Scientist: How does a binder grip a patch made mostly of loops, where prolines and an isoleucine offer small nonpolar footholds among charged side chains? That is the problem at this site on a pyridoxamine 5'-phosphate oxidase family protein from Microbacteriaceae.

The target sequence is: MTENTSDSSLQSRRETVHEIIGRASIAMLTTRTASGSLHARPLAIVTRDSEPSALYFFTGHPSEKTDELAAFPLVNVSISESKGYLSLTGSASVTRDAALIDELWNPGAEAWFEGGKIDPSVALIRVDLAAAEYWDTDKPAIAKAVEFVRGLTSDHEPDMGEHGTVTL

The starting nanobody is: QVQLQESGGGLVQAGGSLRLSCAASGSTSGIYAMGWYRQAPGKQRELLASILSDGSTLYADSVKDRFTISRDNAKNTVYLQINSLKPEDTAVYYCNSIERVPGRPGPRYWGQGTQVTVSS

Modelled complex:
Amino acid sequence: MTENTSDSSLQSRRETVHEIIGRASIAMLTTRTASGSLHARPLAIVTRDSEPSALYFFTGHPSEKTDELAAFPLVNVSISESKGYLSLTGSASVTRDAALIDELWNPGAEAWFEGGKIDPSVALIRVDLAAAEYWDTDKPAIAKAVEFVRGLTSDHEPDMGEHGTVTL
Amino acid sequence: QVQLQESGGGLVQAGGSLRLSCAASGSTSGIYAMGWYRQAPGKQRELLASILSDGSTLYADSVKDRFTISRDNAKNTVYLQINSLKPEDTAVYYCNSIERVPGRPGPRYWGQGTQVTVSS
């Protein structure tokens, strides 16, 4: 009961992050350009139950964002929705794996690609999630942090700051 | 710009075969993929097969046992061999190309289409 309270809190936070992701339909994906600027665009979120530490996004390939990801894979995925805010850090890759595309195919993707799932422009961005910060709408100054791979969780010390971050 | 010209359509008896051709001209060096679509009356256009610049091919499940896409790189021409034709294969068949443009989505180009009519 009192043992592993920190482990139980981390598991509860991971569940909360997944609930936020599950409620959102769109996230902003931020990538780095060749010039060093940060670009962001809305993309529909796709999750895979077998990979709770990954996010997927259907996208056209070749494209500006897939070229940027090939050069600079570190990304941010941000969500703003009615009950909170979520900032996800991770590393992105682009795949055209036909079996994975078929598994994740959905009505949103169908609407964007005239050729359907076999359209040669179809690709998936995979983001391997490293860390998350989220804020409840009620208390946006209090950040809650989660790590997805391994490493130190730095719960923000109460009352001294607005939020903290967790690295892997 | 890429221009596409389809040929090889026509009237054929059920069970027969046709070979459709799509010749690409213009600025063809940047073509990323070429493919074949069809559109029957009152239906949405559907992708049947495509061939990427690396030679790999993609097929819709509904046709992969009967249709074969191939390419003659020297002529910038893509072929669709359509075998064991059925009346439900009756449609206008369109060739499509996708151009690779670094840093942005490439344009798609379409031919005018060729009619395939399969009689029972």
């Amino acid at each position: 009961m009192t043992e592993n309270t920190s482990d139980s809190s981390l598991q509860s936070r991971r569940e909360t992050v997944h609930e936020i992701i599950g409620r959102a339909s769109i996230a902003m994906l931020t990538t780095r350009t060749a010039s060093g600027s940060l670009h962001a665009r809305p993309l529909a979120i796709v999750t895979r139950d077998s990979e709770p530490s990954a996010l997927y996004f259907f996208t056209g390939h070749p494209s500006e964002k897939t070229d940027e990801l090939a050069a600079f894979p570190l990304v941010n995925v941000s969500i703003s929705e009615s009950k909170g805010y979520l900032s996800l850090t991770g590393s992105a890759s682009v795949t055209r794996d036909a079996a994975l595309i078929d598994e994740l195919w959905n009505p949103g993707a169908e609407a964007w690609f005239e050729g359907g799932k076999i359209d040669p422009s179809v690709a998936l961005i995979r983001v391997d999630l490293a860390a998350a910060e989220y804020w409840d709408t009620d208390k946006p100054a209090i950040a809650k942090a989660v790590e997805f791979v391994r490493g130190l969780t730095s719960d923000h010390e109460p009352d001294m700051g607005e939020h903290g971050t967790v690295t892997l | 710009q890429v221009q596409l010209q389809e040929s090889g359509g026509g009237l054929v008896q059920a069970g027969g075969s046709l070979r459709l051709s799509c010749a690409a001209s213009g600025s063809t060096s940047g073509i990323y993929a070429m493919g074949w679509y069809r559109q029957a009356p009152g239906k949405q256009r559907e992708l049947l097969a495509s061939i990427l610049s690396d030679g790999s091919t993609l097929y819709a499940d509904s046709v992969k046992d009967r249709f074969t896409i191939s390419r003659d790189n020297a002529k910038n021409t893509v072929y669709l061999q359509i075998n064991s034709l059925k009346p439900e294969d009756t449609a206008v068949y369109y060739c499509n190309s996708i151009e690779r443009v670094p840093g942005r989505p490439g344009p798609r180009y379409w031919g005018q289409g060729t009619q395939v009519t399969v009689s029972s």

Colleague: Every structure and binding effect we discuss is predicted by computation, not measured. Numbering runs sequentially along each chain, without an antibody scheme. The nanobody's CDR loops gather around target Pro62 and Pro120, while its framework meets target Glu114, Gly115, Ile118 and Asp119. Mutations are always in the binder, and each mutant is compared with the parent sequence, meaning the best design so far.

Scientist: Take Tyr32→Val with Arg108→Tyr. In CDR1, Tyr32 rests on target Pro62 and Pro120 and hydrogen-bonds to target Arg96. In CDR3, Arg108 forms a salt bridge with target Asp119 and a hydrogen bond with Ser121. Does this mutant gain or lose affinity?

Colleague: It is predicted to lose affinity, and no reliable pose emerges. Losing those polar links may be responsible, but the two mutations cannot be separated.

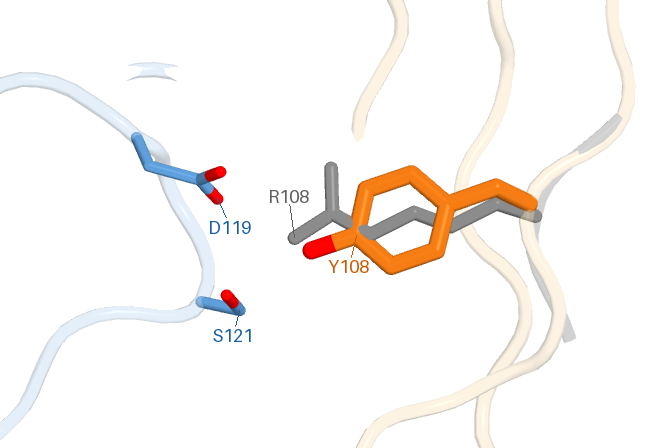
Arg108→Tyr is overlaid on the parent pose near target Asp119 and Ser121, with the old side chain gray, the new one orange and target residues blue. These views use one predicted model apiece and draw its polar contacts as dashes; the text follows the consensus of the predictions, so the two can differ.

Scientist: Next, Tyr32→Leu changes that same tyrosine, alongside Leu52→Trp in CDR2, where leucine touches target Pro120. Tighter, looser or the same?

Colleague: Looser, in the prediction, with no dependable placement. Leucine cannot supply tyrosine's hydrogen bond, and tryptophan may be too bulky; either could matter.

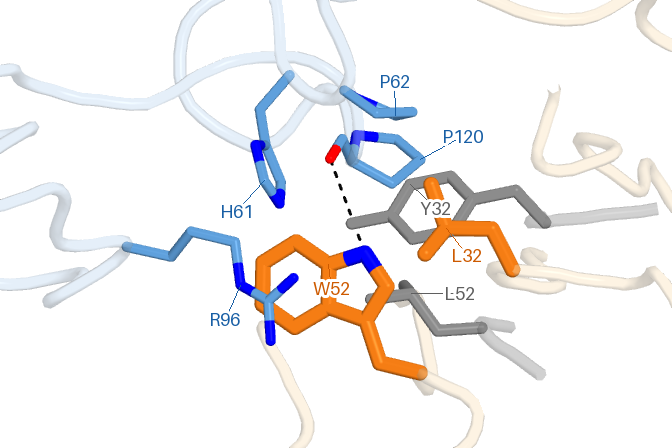
Tyr32→Leu and Leu52→Trp appear with target His61, Pro62, Arg96 and Pro120.

Scientist: The backbone of CDR3's Gly103 hydrogen-bonds to target Asp67 and the backbone of Glu64. What is the expected effect of Gly103→Ala?

Colleague: Essentially none is expected, so glycine stays. Alanine only grazes target Ser63, Glu64 and Lys65. Elsewhere, binder Tyr32 reaches target His61, binder Asp54 pairs with target Arg96, and binder Pro105 meets target Gly60, perhaps offsetting the lost bonds.

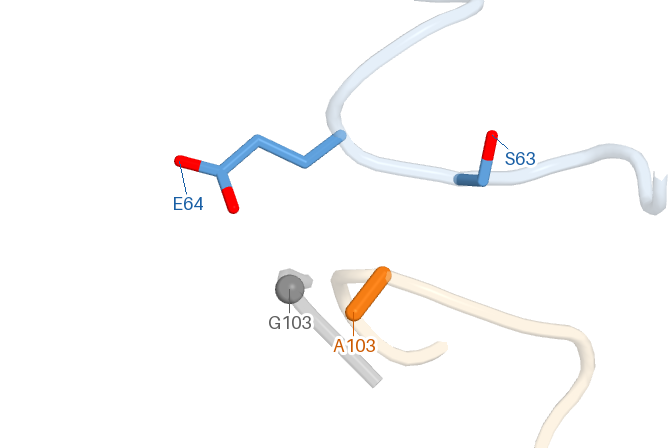
Gly103→Ala appears near target Ser63 and Glu64, with the parent overlaid on the new pose.

Scientist: CDR3's Arg100 lies against target Pro62, while binder Arg108 holds target Asp119 and Ser121. Does Arg100→Val with Arg108→Asn make a weaker or stronger partner?

Colleague: Weaker, the prediction suggests, and its position is uncertain. Asparagine is short and neutral, so the missing salt bridge plausibly contributes.

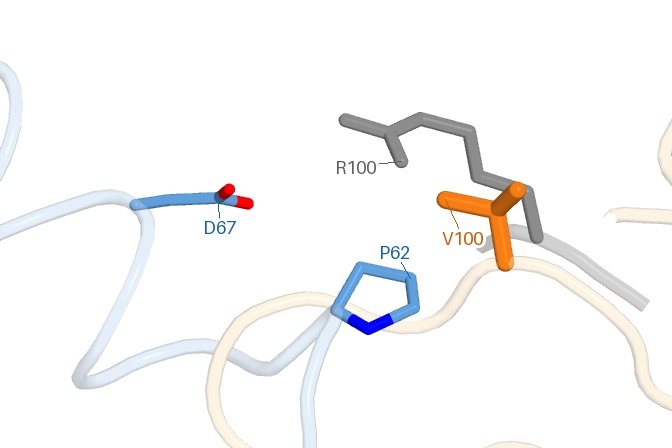
Arg100→Val is overlaid on the parent pose beside target Pro62 and Asp67.

Scientist: Now pair Arg100→Val with Gly103→Asn, changing the contact with target Pro62 and the glycine bonded to target Glu64 and Asp67. Is affinity enhanced over the parent sequence?

Colleague: No, predicted affinity is diminished, with no trustworthy pose. Binder Arg108 is intact here, so a shorter reach at 100 or an altered turn at 103 may be costly in itself.

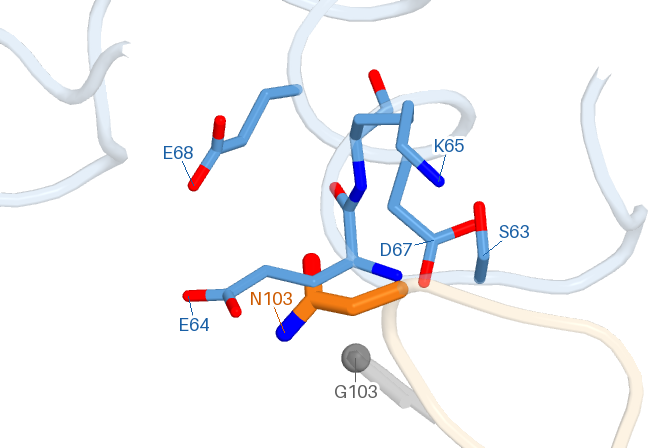
Gly103→Asn is overlaid on the parent pose near target Ser63, Glu64, Lys65, Asp67 and Glu68.

Scientist: Tyr32→Arg replaces the ring spanning both target prolines, and Pro105→Leu replaces a CDR3 residue that brushes target Pro62 and Ser63. Is affinity gained or lost?

Colleague: Lost, as computed. The geometry is unresolved, though arginine near target Arg96 could bring like charges together.

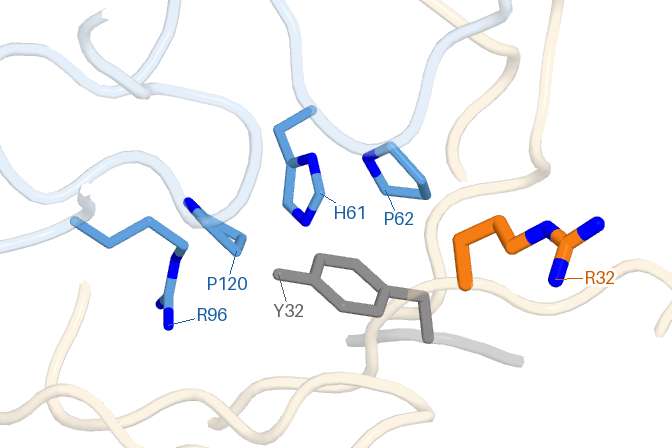
Tyr32→Arg appears with target His61, Pro62, Arg96 and Pro120.

Scientist: CDR3's Ile98 sits against target Pro120. What is the verdict on Ile98→Thr alone: tighter, looser or the same?

Colleague: Looser binding is predicted, without a convincing pose. Threonine keeps the branching but is smaller and polar, which suggests that this spot beside the proline ring needs hydrocarbon bulk.

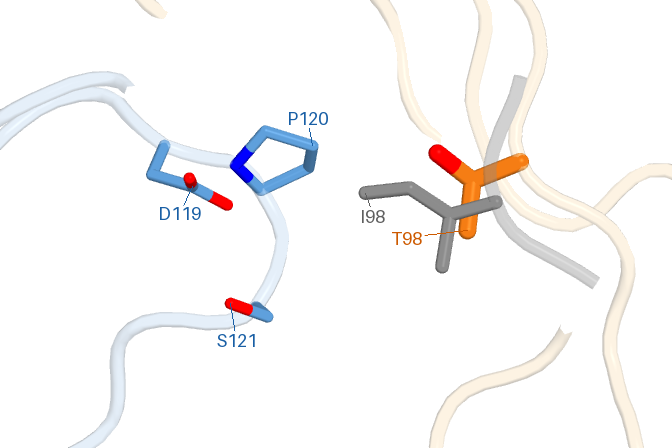
Ile98→Thr appears with target Asp119, Pro120 and Ser121.

Scientist: CDR2's Leu58 contacts target Ile118 and Pro120. What should I expect from Leu58→Tyr with Gly103→Ala, at the glycine bonded to target Glu64 and Asp67?

Colleague: Expect diminished binding; the mutant cannot be placed reliably. Since the alanine alone is about neutral, suspicion falls on tyrosine, whose ring may fit poorly here.

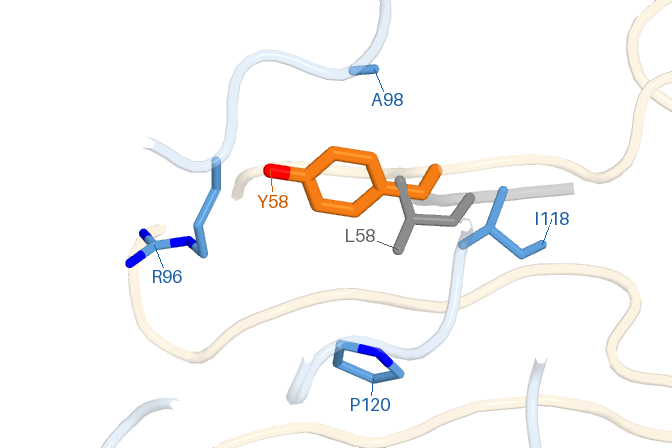
Leu58→Tyr appears with target Arg96, Ala98, Ile118 and Pro120.

Scientist: Tyr32→Gly and Ala33→Ile change CDR1 neighbours that both touch target Pro120. A weaker or stronger partner?

Colleague: Weaker, as modelled, with no clear arrangement. Glycine removes the ring and its hydrogen bond, while isoleucine may crowd a space suited to a methyl group.

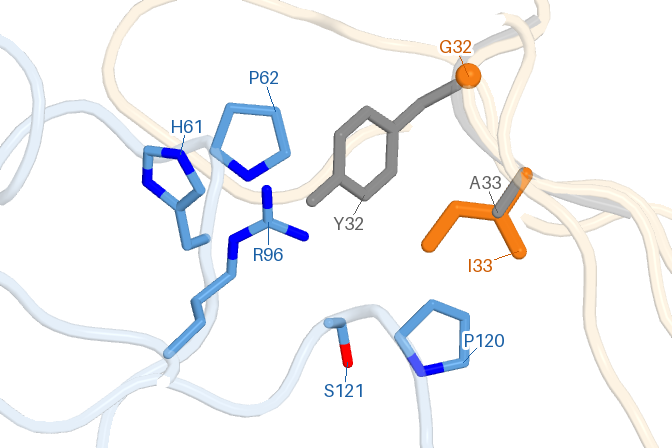
Tyr32→Gly and Ala33→Ile are overlaid on the parent pose near target His61, Pro62, Arg96, Pro120 and Ser121.

Scientist: Arg100→Thr changes the residue against target Pro62, and Arg108→Val changes the one bonded to target Asp119 and Ser121. Is affinity enhanced?

Colleague: No, it is predicted to diminish, and the binder's placement is in doubt. Both replacements are short and uncharged, so removing two positive charges near target aspartates may be the cost.

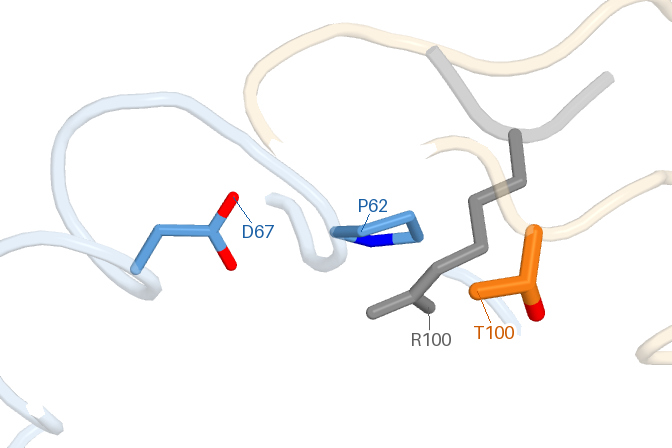
Arg100→Thr appears with target Pro62 and Asp67.

Scientist: Leu58→Gly changes the contact with target Ile118 and Pro120, and Arg108→Ile changes the partner of target Asp119 and Ser121. Does the mutant gain or lose affinity?

Colleague: It loses affinity in the prediction. No pose is dependable, but giving up both nonpolar packing and a charge pair is a plausible cause.

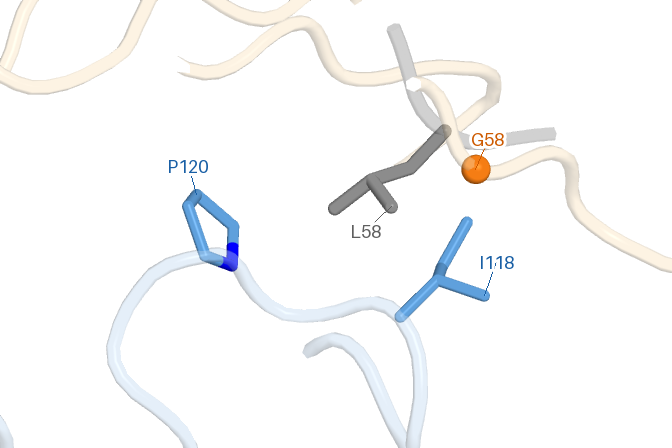
Leu58→Gly appears with target Ile118 and Pro120.

Scientist: Leu52→Phe changes only the CDR2 leucine that touches target Pro120. Tighter, looser or the same?

Colleague: Much tighter, as computed, and this mutant becomes the parent sequence. Phenylalanine lies against target Arg96 as well as Pro120, and a flat aromatic face probably suits both the arginine's charged group and the proline ring. The earlier tryptophan came with a change to binder Tyr32, so it does not show whether a larger ring would fit.

The surrounding contacts shift too. Binder Tyr32 meets target His61, binder Arg100 hydrogen-bonds to that histidine, and binder Asp54 forms a salt bridge with target Arg96. Meanwhile, binder Leu58 lets go of target Pro120, and binder Trp110 leaves target Glu114.

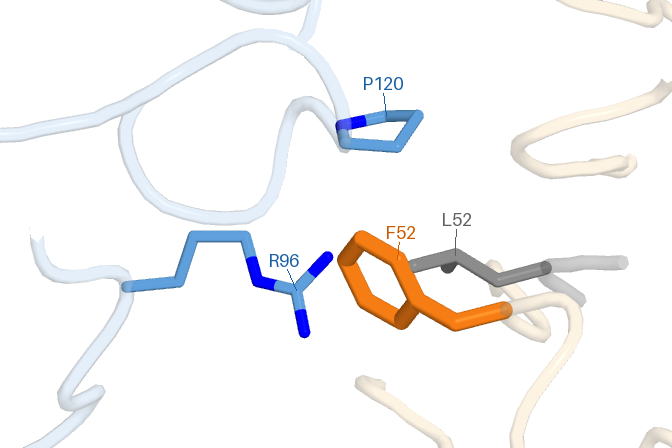
Leu52→Phe appears with target Arg96 and Pro120.

Scientist: In this parent sequence, binder Ile98 touches target Pro120. Binder Arg100 rests on target Pro62, hydrogen-bonds to His61 and forms a salt bridge with Asp67. What is the expected effect of Ile98→Leu with Arg100→His?

Colleague: They are expected to enhance binding, and both are carried forward. Leu98 reaches target Pro62 and Ser121 in addition to Pro120, so moving the branch point may spread the same hydrocarbon bulk across both prolines. His100 sits against target Pro62 and Asp67 and hydrogen-bonds to the aspartate, which may compensate for arginine's lost links. Neither mutation can take the credit alone.

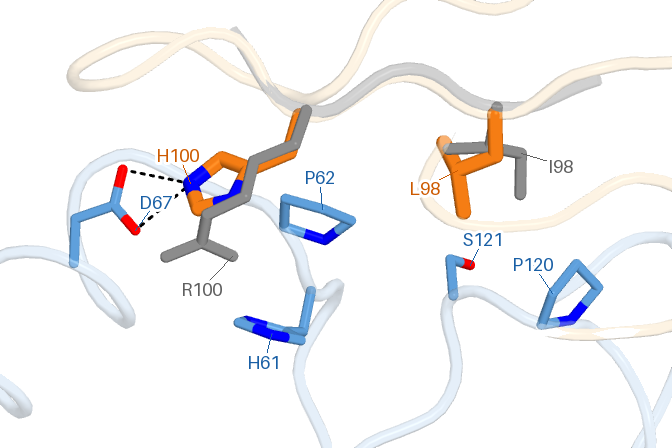
Ile98→Leu and Arg100→His appear with target His61, Pro62, Asp67, Pro120 and Ser121.

Scientist: Ala33→Ile changes the methyl group against target Pro120, while Arg108→Trp changes the side chain bonded to target Asp119 and Ser121. Is that a weaker or stronger partner?

Colleague: Far weaker, the prediction indicates, with no settled pose. Tryptophan cannot form the salt bridge, and isoleucine may crowd the proline. Every mutant lacking binder Arg108 so far fares worse, though each carries a second mutation.

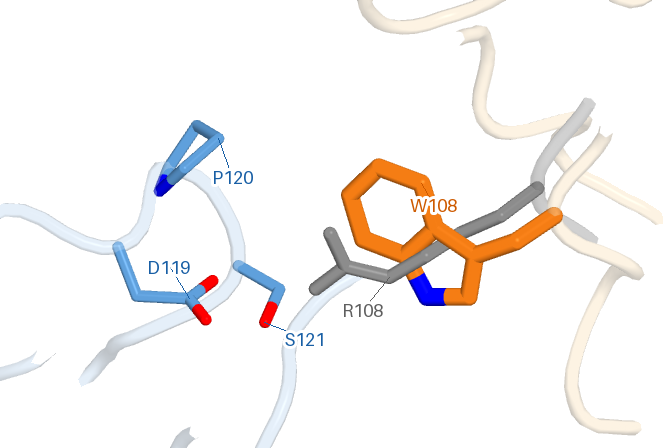
Arg108→Trp appears with target Asp119, Pro120 and Ser121.

Scientist: Binder Phe52 contacts target Arg96 and Pro120, and binder Leu98 contacts target Pro62, Pro120 and Ser121. Does Phe52→Ser with Leu98→Gly enhance affinity?

Colleague: No, predicted affinity is greatly diminished, and the complex cannot be modelled with confidence. Removing two large nonpolar side chains probably leaves target Pro120 poorly covered.

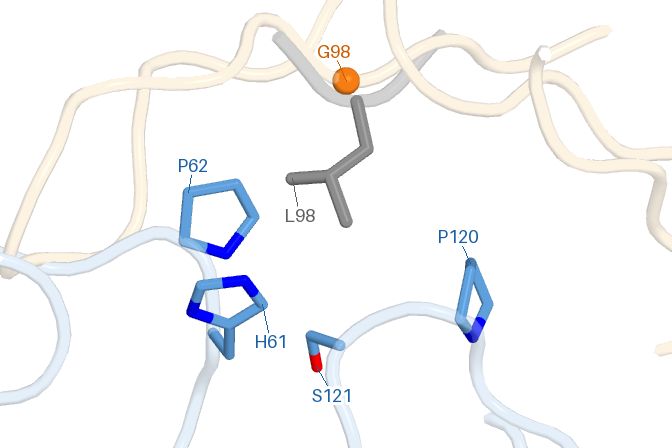
Leu98→Gly is overlaid on the parent pose near target His61, Pro62, Pro120 and Ser121.

Scientist: CDR1's Met34 has no consistent contact with the target, and CDR3's Pro105 only skims target Pro62, Ser63 and Glu64. With Met34→Val and Pro105→Asp, is affinity gained or lost?

Colleague: Gained, as computed, so both enter the parent sequence. Asp105 nestles against target Ser63 and hydrogen-bonds to the backbone of target Glu64, a bond that proline's side chain cannot make. That may secure the loop. Val34 likewise makes no lasting target contact, so the contacts cannot explain any share it has in the gain.

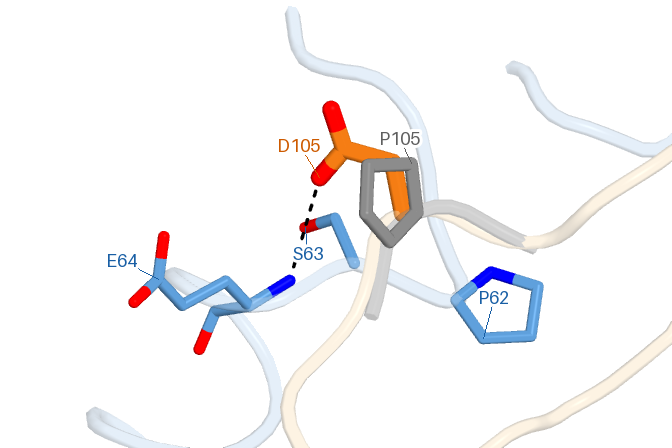
Pro105→Asp appears with target Pro62, Ser63 and Glu64.

Scientist: In CDR2, Ser50 touches target Pro120 and Asp54 forms a salt bridge with target Arg96. What is the verdict on Ser50→Asp with Asp54→Gln?

Colleague: Much looser binding is predicted, with no credible pose, so the parent sequence stands. Aspartate at 50 may bury a charge against the proline, close to target Asp119, while glutamine at 54 gives up the charge pair. Either could be responsible.

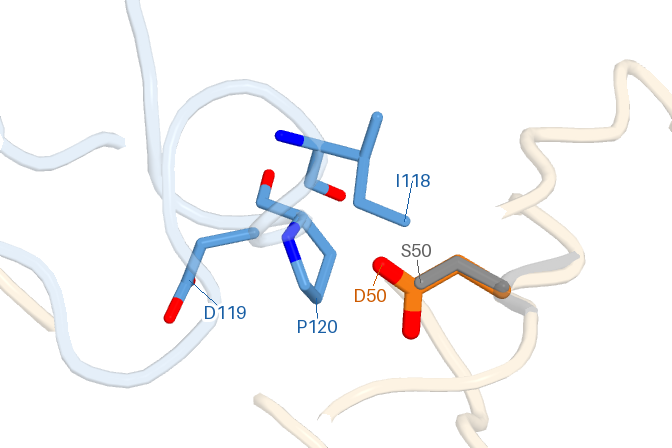
Ser50→Asp is overlaid on the parent pose near target Ile118, Asp119 and Pro120.

Scientist: Which design comes out best overall?

Colleague: The one carrying Met34→Val, Leu52→Phe, Ile98→Leu, Arg100→His and Pro105→Asp. It is predicted to bind far better than the starting nanobody, and its interface is modelled with confidence.

Its sequence is: QVQLQESGGGLVQAGGSLRLSCAASGSTSGIYAVGWYRQAPGKQRELLASIFSDGSTLYADSVKDRFTISRDNAKNTVYLQINSLKPEDTAVYYCNSLEHVPGRDGPRYWGQGTQVTVSS

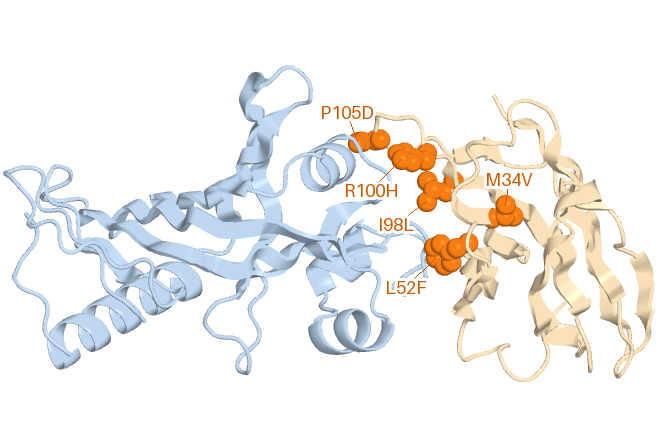
The whole final complex shows the target in pale blue and the binder in pale orange, with side chains that differ from the start as orange spheres.

Scientist: So what does this target want from a binder?

Colleague: The predictions favor close nonpolar cover over target Pro62 and Pro120. On the binder, that means phenylalanine at 52, an aliphatic side chain such as leucine at 98, and Tyr32, with small residues at 33 and 50. Binder Leu47 and Leu58 extend the cover to target Ile118.

Around that core, they favor matched polar partners. Binder Arg108 pairs with target Asp119, binder Arg45 with target Glu114, and binder Asp54 with target Arg96, which also hydrogen-bonds to binder Tyr32 and Ser56. In CDR3, His100 and the Gly103 backbone bond to target Asp67, while binder Asp105 and Gly106 bond to the target's backbone.

They disfavor a small or polar residue at 98. With less certainty, because those mutations come in pairs, they also argue against replacing binder Tyr32, Asp54, Leu58 or Arg108, shrinking 52, enlarging 33, or placing a negative charge at 50.